Student: Which surface does this minibinder cover on its target, a BlaI/MecI/CopY family transcriptional regulator from Blautia?

The target sequence is: MFQQLSDTELIIMEYLWSQNIPKTFSEIKAFFEATTNKNWKKQTLSTFLLRLVKKRVLYANHQEAKVTYYPALSSEEYYQQYTSQIIQTSFHGSLTSFISAFTGNKKLSASDKEELMDFLKGL

The starting binder is: MKKKIKKKKKKLIKIVRRILKRSKSSEERIAILFIGAAILYFIANGGSEETKQKLLEAIEKIN

Structure prediction before any mutation:
């Protein structure tokens, strides 16, 4: 069953999706701390990595001297599964109902809005 | 046909990644992900021009 990622989990996965090679625990920790300016205990990052493995978006490879982590699915596959699950489960397959839920309470900069709309217009 | 859809999906994901890479609040990130998800669904299901216009209207209303 598809499960959406938390903000922290998404930061980790976006890093891994950008890297194209498996990463060790230490590499992931260094990236996260450099990007977020937060110092984490090893137990905290380990918990997030275990959640990602349980959610089936991350694999842990124990075959080497150090455990390495790599994505179980591409970012394309994640967003497609996320889309399908929300539209099917919460909006009964209705794309217009899904979009209508966003119009009242969301925040988006004018430049980001225009960029997404321009892409959609060109379809 | 599948090749054109795949290219459109890849382009959208690059746009979403670029936008998310800029400093965004949690609320903005959620909005970008949901809009991206809606456009992916539109591409995948061969959406009509009517549905496209409804999506554009909905996106425009976001503050």
């Amino acid at each position: 069953m598809f499960q959406q990622l938390s903000d922290t989990e998404l930061i980790i996965m976006e890093y891994l999706w950008s890297q194209n090679i498996p990463k060790t625990f230490s590499e992931i920790k260094a990236f996260f701390e450099a990007t977020t300016n937060k110092n984490w205990k090893k137990q905290t990052l380990s918990t997030f990595l275990l959640r990602l493995v349980k959610k089936r978006v991350l694999y842990a490879n124990h075959q080497e001297a150090k455990v390495t982590y790599y994505p179980a699915l591409s970012s394309e596959e994640y967003y497609q599964q996320y889309t399908s699950q929300i539209i099917q489960t919460s909006f009964h397959g209705s794309l217009t109902s899904f979009i209508s839920a966003f119009t009242g309470n969301k925040k988006l900069s004018a430049s980001d809005k225009e960029e997404l709309m321009d892409f959609l217009k060109g379809l | 046909m599948k090749k054109k859809i795949k290219k459109k999906k890849k382009k959208l994901i690059k746009i979403v990644r670029r936008i998310l890479k800029r400093s965004k609040s949690s609320e903005e990130r959620i909005a970008i992900l949901f809009i991206g998800a809606a456009i992916l669904y539109f591409i995948a299901n061969g959406g009509s021009e009517e549905t496209k216009q409804k999506l554009l209207e909905a996106i425009e209303k976001i503050n």

Tutor: It covers a largely helical surface toward the target's C-terminus. The binder's three helices meet hydrophobic target residues such as Tyr79, Phe98, Ile99 and Phe119, bordered by acidic ones such as Glu76, Asp112 and Glu115. All structures and binding outcomes here are computed, not measured. Each design is compared with the baseline, the best design so far.

Student: What does Asn45→Gln in the binder's second helix do?

Tutor: It ranks about level, so the starting design remains the baseline. Glutamine carries the same amide one carbon farther out, but neither residue holds a contact with the target here.

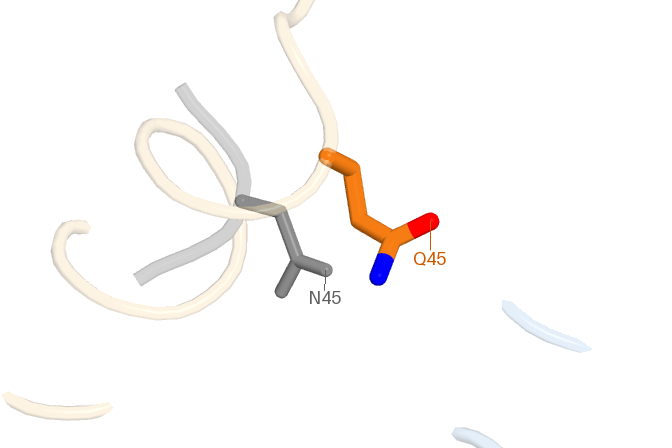
Binder edit Asn45→Gln, old side chain in gray and new in orange, with no target residue (blue in close-ups) near enough to draw. Here and below, any dashes link polar atoms that lie close in one sampled model; the description keeps to bonds found in a majority of the models.

Student: And Lys8→Met, Val16→Tyr and Arg18→Asn together in the first helix?

Tutor: The rank hardly moves, and the baseline stays. Methionine lies against target Leu123 as lysine did. Tyrosine reaches target Glu76, whereas valine only grazed Leu116, but asparagine gives up arginine's salt bridge to target Glu115. The gain and loss may cancel.

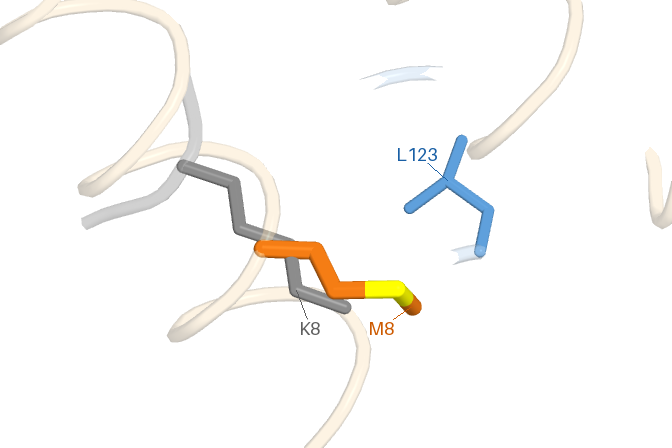
Binder edit Lys8→Met beside target Leu123.

Student: What about Lys10→Arg in the same helix?

Tutor: It ranks about the same and is not kept. The positive charge is preserved, and neither side chain steadily engages the target.

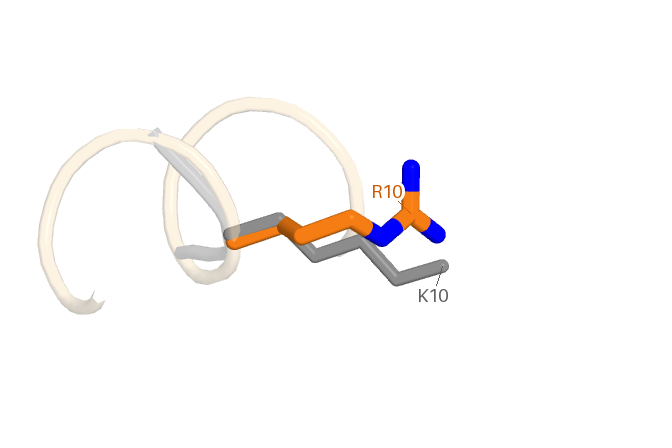
Binder edit Lys10→Arg, with the old binder overlaid on the new pose and no target residue near enough to draw.

Student: How does Ile15→Leu fare alongside Ser26→Arg and Ala37→Leu?

Tutor: This design ranks higher and becomes the baseline. In the first helix, Leu15 keeps isoleucine's contact with target Phe119. In the second, position 26 has no lasting partner before or after, while Leu37 extends alanine's contact with target Thr83 to Tyr79 and Tyr82. Extra hydrophobic burial might help, but contacts shift elsewhere too, and no single edit can take the credit.

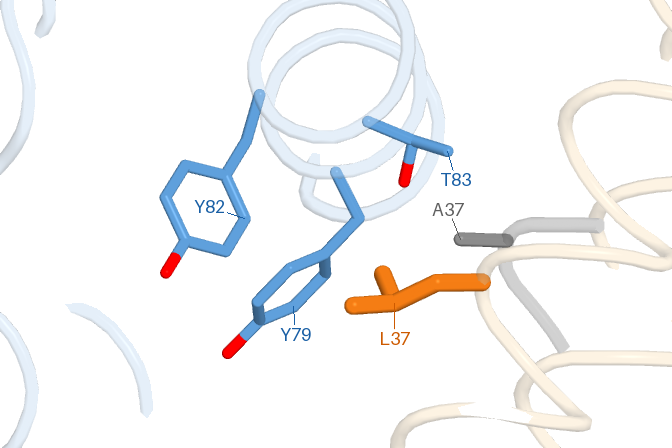
Binder edit Ala37→Leu with target Tyr79, Tyr82 and Thr83.

Student: What if that position changes again, with Leu37→Gly?

Tutor: The design ranks far higher and is the new baseline. Glycine gives up leucine's packing and only brushes target Gln80 and Thr83. Meanwhile, binder Leu15 gains target Leu116, and binder Arg17 moves its salt bridge from target Glu14 to Glu76. Removing the side chain may let the helices settle better, so leucine's bulk need not have caused the earlier gain.

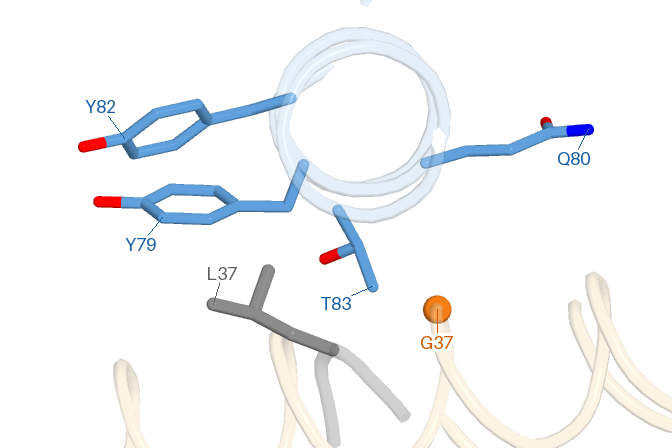
Binder edit Leu37→Gly with target Tyr79, Gln80, Tyr82 and Thr83.

Student: What comes of Lys9→Leu in the first helix?

Tutor: It ranks far lower and is dropped. Lysine only skimmed target Gln80, and leucine finds no stable partner. Binder Leu33 also loses target Ser75, but these small changes do not explain so large a fall.

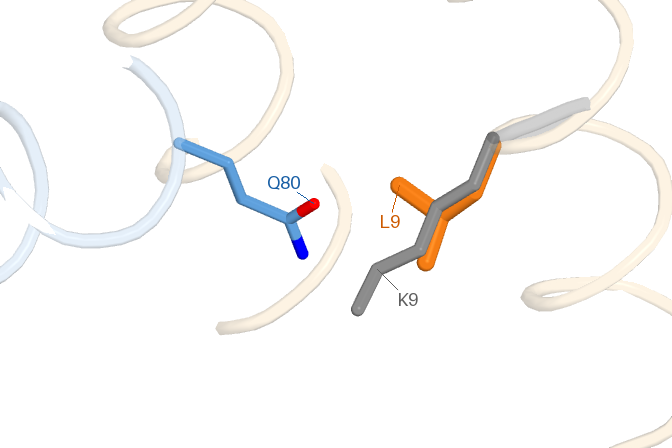
Binder edit Lys9→Leu near target Gln80.

Student: And Lys52→Asp in the third helix?

Tutor: That ranks far lower, leaving the baseline intact. Lysine lay along target Leu120 and Leu123 and hydrogen-bonded to the backbone of Lys121 and Leu123. Aspartate loses all of this. It is short and cannot donate those bonds, and its negative charge probably suits the target's C-terminal end poorly.

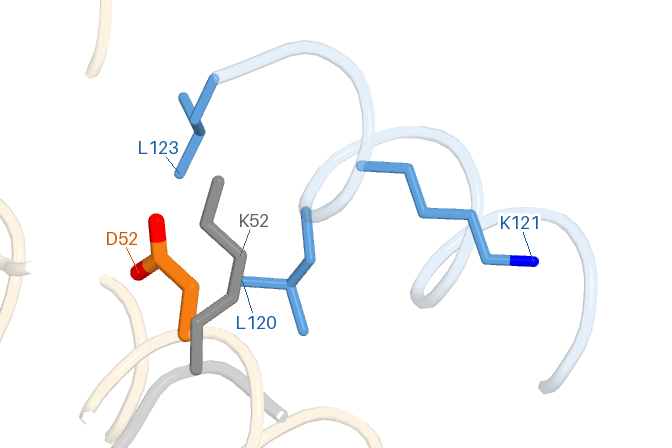
Binder edit Lys52→Asp with target Leu120, Lys121 and Leu123.

Student: How about Arg17→His in the first helix, Arg22→Lys in the following loop and Glu60→Trp in the third helix?

Tutor: Together they rank far lower and are discarded. His17 replaces the salt bridge to target Glu76 with a hydrogen bond. Lys22 pairs with target Glu115 but loses Asp112. Trp60 merely keeps glutamate's contacts with target Lys113 and Met117. Poorer charge pairing is a plausible cause, though no edit is isolated.

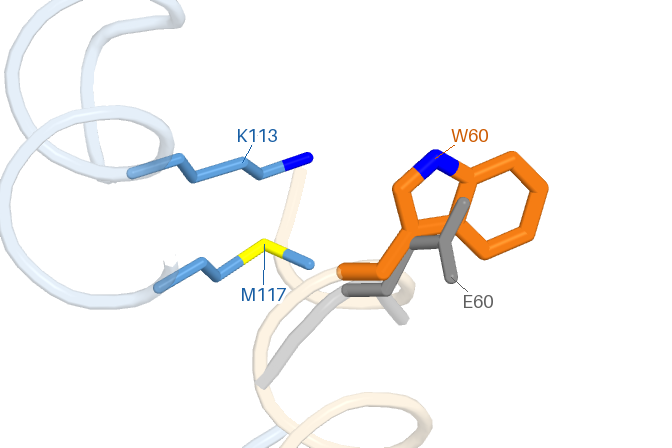
Binder edit Glu60→Trp with target Lys113 and Met117.

Student: What about Ile30→Leu and Leu33→Ile in the second helix, plus Asn63→Asp at the binder's tail?

Tutor: The combination ranks far lower, so none carries forward. Position 30 loses a faint touch on target Tyr79. Ile33 keeps Tyr79 but lets go of target Ser75 and Glu76, while Asp63 loses the backbone hydrogen bond to target Leu108. Salt bridges from binder Arg17 and Arg26 also disappear, so the damage may be shared.

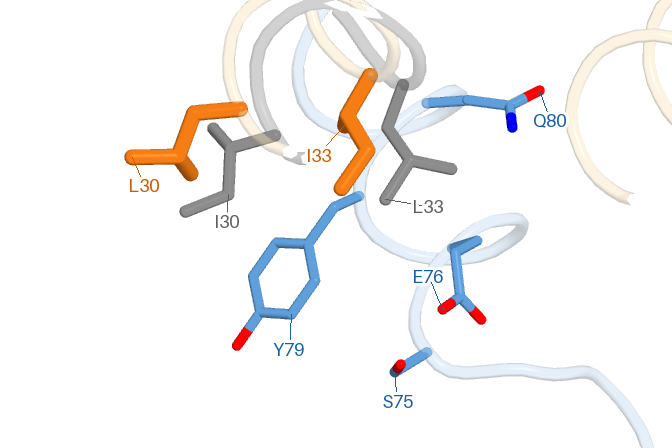
Binder edits Leu33→Ile and Ile30→Leu with target Ser75, Glu76, Tyr79 and Gln80.

Student: What does Arg26→Val do alone?

Tutor: It ranks far lower, and arginine stays. Although Arg26 had no partner when introduced, in this baseline it forms a salt bridge with target Glu14. Short, uncharged valine loses it, and binder Leu33 and Phe34 shed contacts too, suggesting that arginine anchors this end of the second helix.

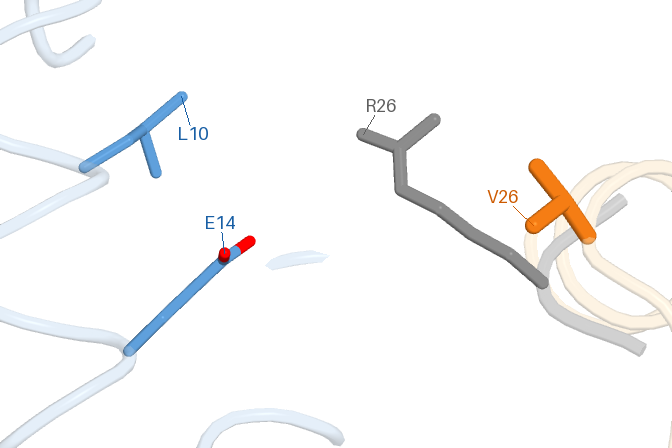
Binder edit Arg26→Val with target Leu10 and Glu14.

Student: And Leu33→Val?

Tutor: Valine ranks far lower and is set aside. It touches target Tyr79 and Gln80 but loses Ser75 and Glu76, and binder Arg26 loses its salt bridge. Like isoleucine, valine branches close to the backbone, which may be an awkward shape here.

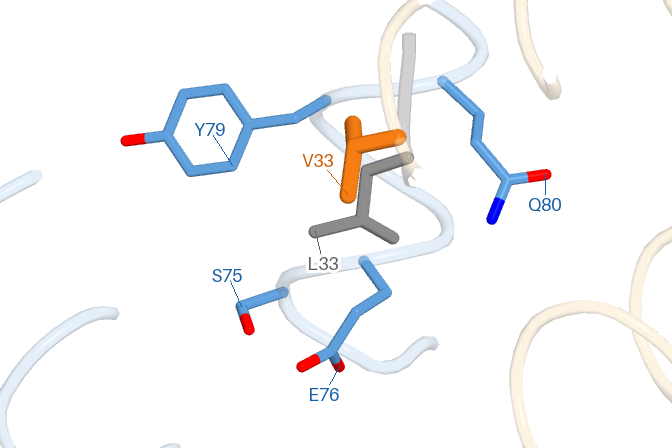
Binder edit Leu33→Val with target Ser75, Glu76, Tyr79 and Gln80.

Student: How does Leu33→Tyr compare with the baseline?

Tutor: It ranks lower, though less severely, so leucine remains. Tyrosine retains target Ser75, Glu76 and Tyr79 and adds a hydrogen bond to Ser75. The contacts do not explain the decline; perhaps the larger ring fits less comfortably.

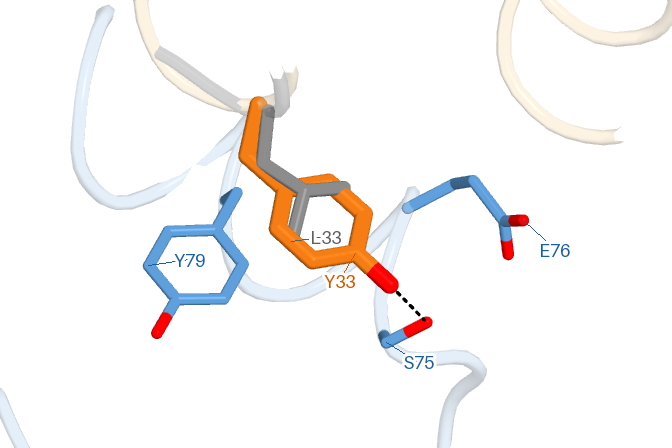
Binder edit Leu33→Tyr with target Ser75, Glu76 and Tyr79.

Student: What happens with Arg26→Glu, Phe34→Ile and Glu60→Lys?

Tutor: This design ranks far lower and is not adopted. Glu26 loses the bridge to target Glu14 and may repel it. In the same helix, Ile34 keeps target Phe98 and Phe102 but loses the ring's contacts with Tyr79 and Tyr82. Lys60 preserves glutamate's contacts. The first two edits look likelier causes, but their effects cannot be separated.

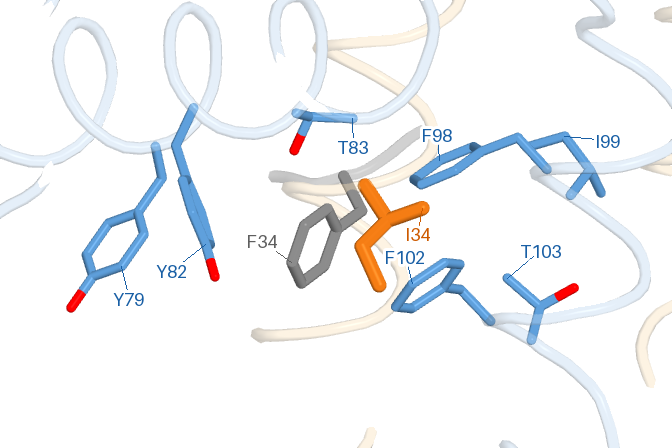
Binder edit Phe34→Ile among target residues including Tyr79, Tyr82, Phe98 and Phe102.

Student: What does Asn45→Gln do on the present baseline?

Tutor: Here it ranks higher and becomes the baseline. Glutamine lightly touches target Gly93 and Leu95, where asparagine had no steady partner. Binder Phe34 trades target Phe98 for Ile86, and binder Ala38 loses target Ile99. These shifts offer no clear explanation, but an edit's effect can evidently depend on the surrounding sequence.

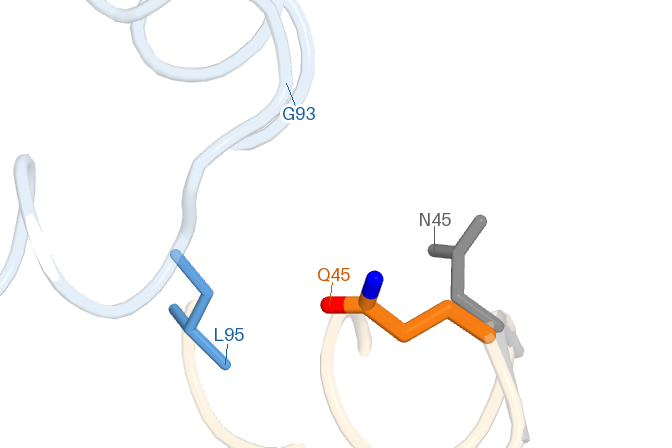
Binder edit Asn45→Gln with target Gly93 and Leu95.

Student: And Arg22→Gly, Ile39→Met and Gln45→Lys?

Tutor: They rank far lower, so the baseline holds. Gly22 loses the salt bridges to target Asp112 and Glu115. In the second helix, Met39 adds target Leu116 and Leu120 to isoleucine's Phe119 contact, while Lys45 grazes target Gln88 instead of Gly93 and Leu95. The lost charge pairs may outweigh any added packing.

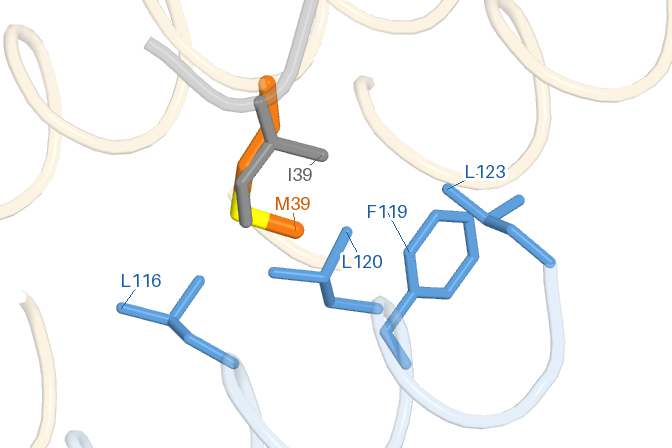
Binder edit Ile39→Met with target Leu116, Phe119, Leu120 and Leu123.

Student: What about Ala58→Trp in the third helix?

Tutor: Tryptophan ranks lower and is not kept. It retains alanine's contact with target Ile99 and adds packing and a backbone hydrogen bond at Phe102. However, binder Phe34, Lys52 and Ile62 lose contacts, suggesting that the bulky ring disturbs the wider fit.

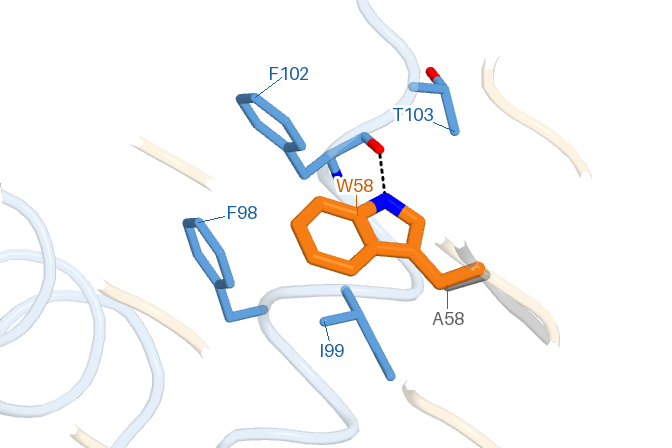
Binder edit Ala58→Trp with target Phe98, Ile99, Phe102 and Thr103.

Student: Which design is best overall?

Tutor: The one carrying Ile15→Leu, Ser26→Arg, Ala37→Gly and Asn45→Gln. It ranks far higher than the start, and its interface is confidently predicted.

Its sequence is: MKKKIKKKKKKLIKLVRRILKRSKSREERIAILFIGGAILYFIAQGGSEETKQKLLEAIEKIN

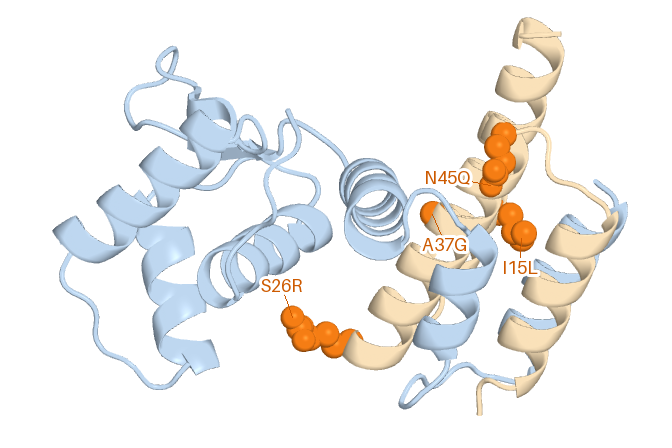
The final complex, with the target pale blue, the binder pale orange and side chains that differ from the start as orange spheres.

Student: So what does this target want from a binder?

Tutor: The predictions favor a hydrophobic face with positive charges around it. Binder Leu15, Ile39, Phe42 and Leu55 cover the patch around target Phe119 and Leu120, and aromatic Phe34 meets target Tyr79, Tyr82 and Phe102, though none is edited alone. At the edges, binder Arg17, Arg22 and Arg26 pair with target Glu76, Asp112/Glu115 and Glu14 respectively, while binder Lys52 holds the target's terminal backbone.

Single edits support long, basic side chains at binder positions 9, 26 and 52, leucine at 33, glycine at 37, small alanine at 58 and, in this setting, glutamine at 45. For predicted binding, avoid removing those positive charges, placing valine or tyrosine at 33, or adding bulk at 37 or 58, even when the larger residue touches more of the target.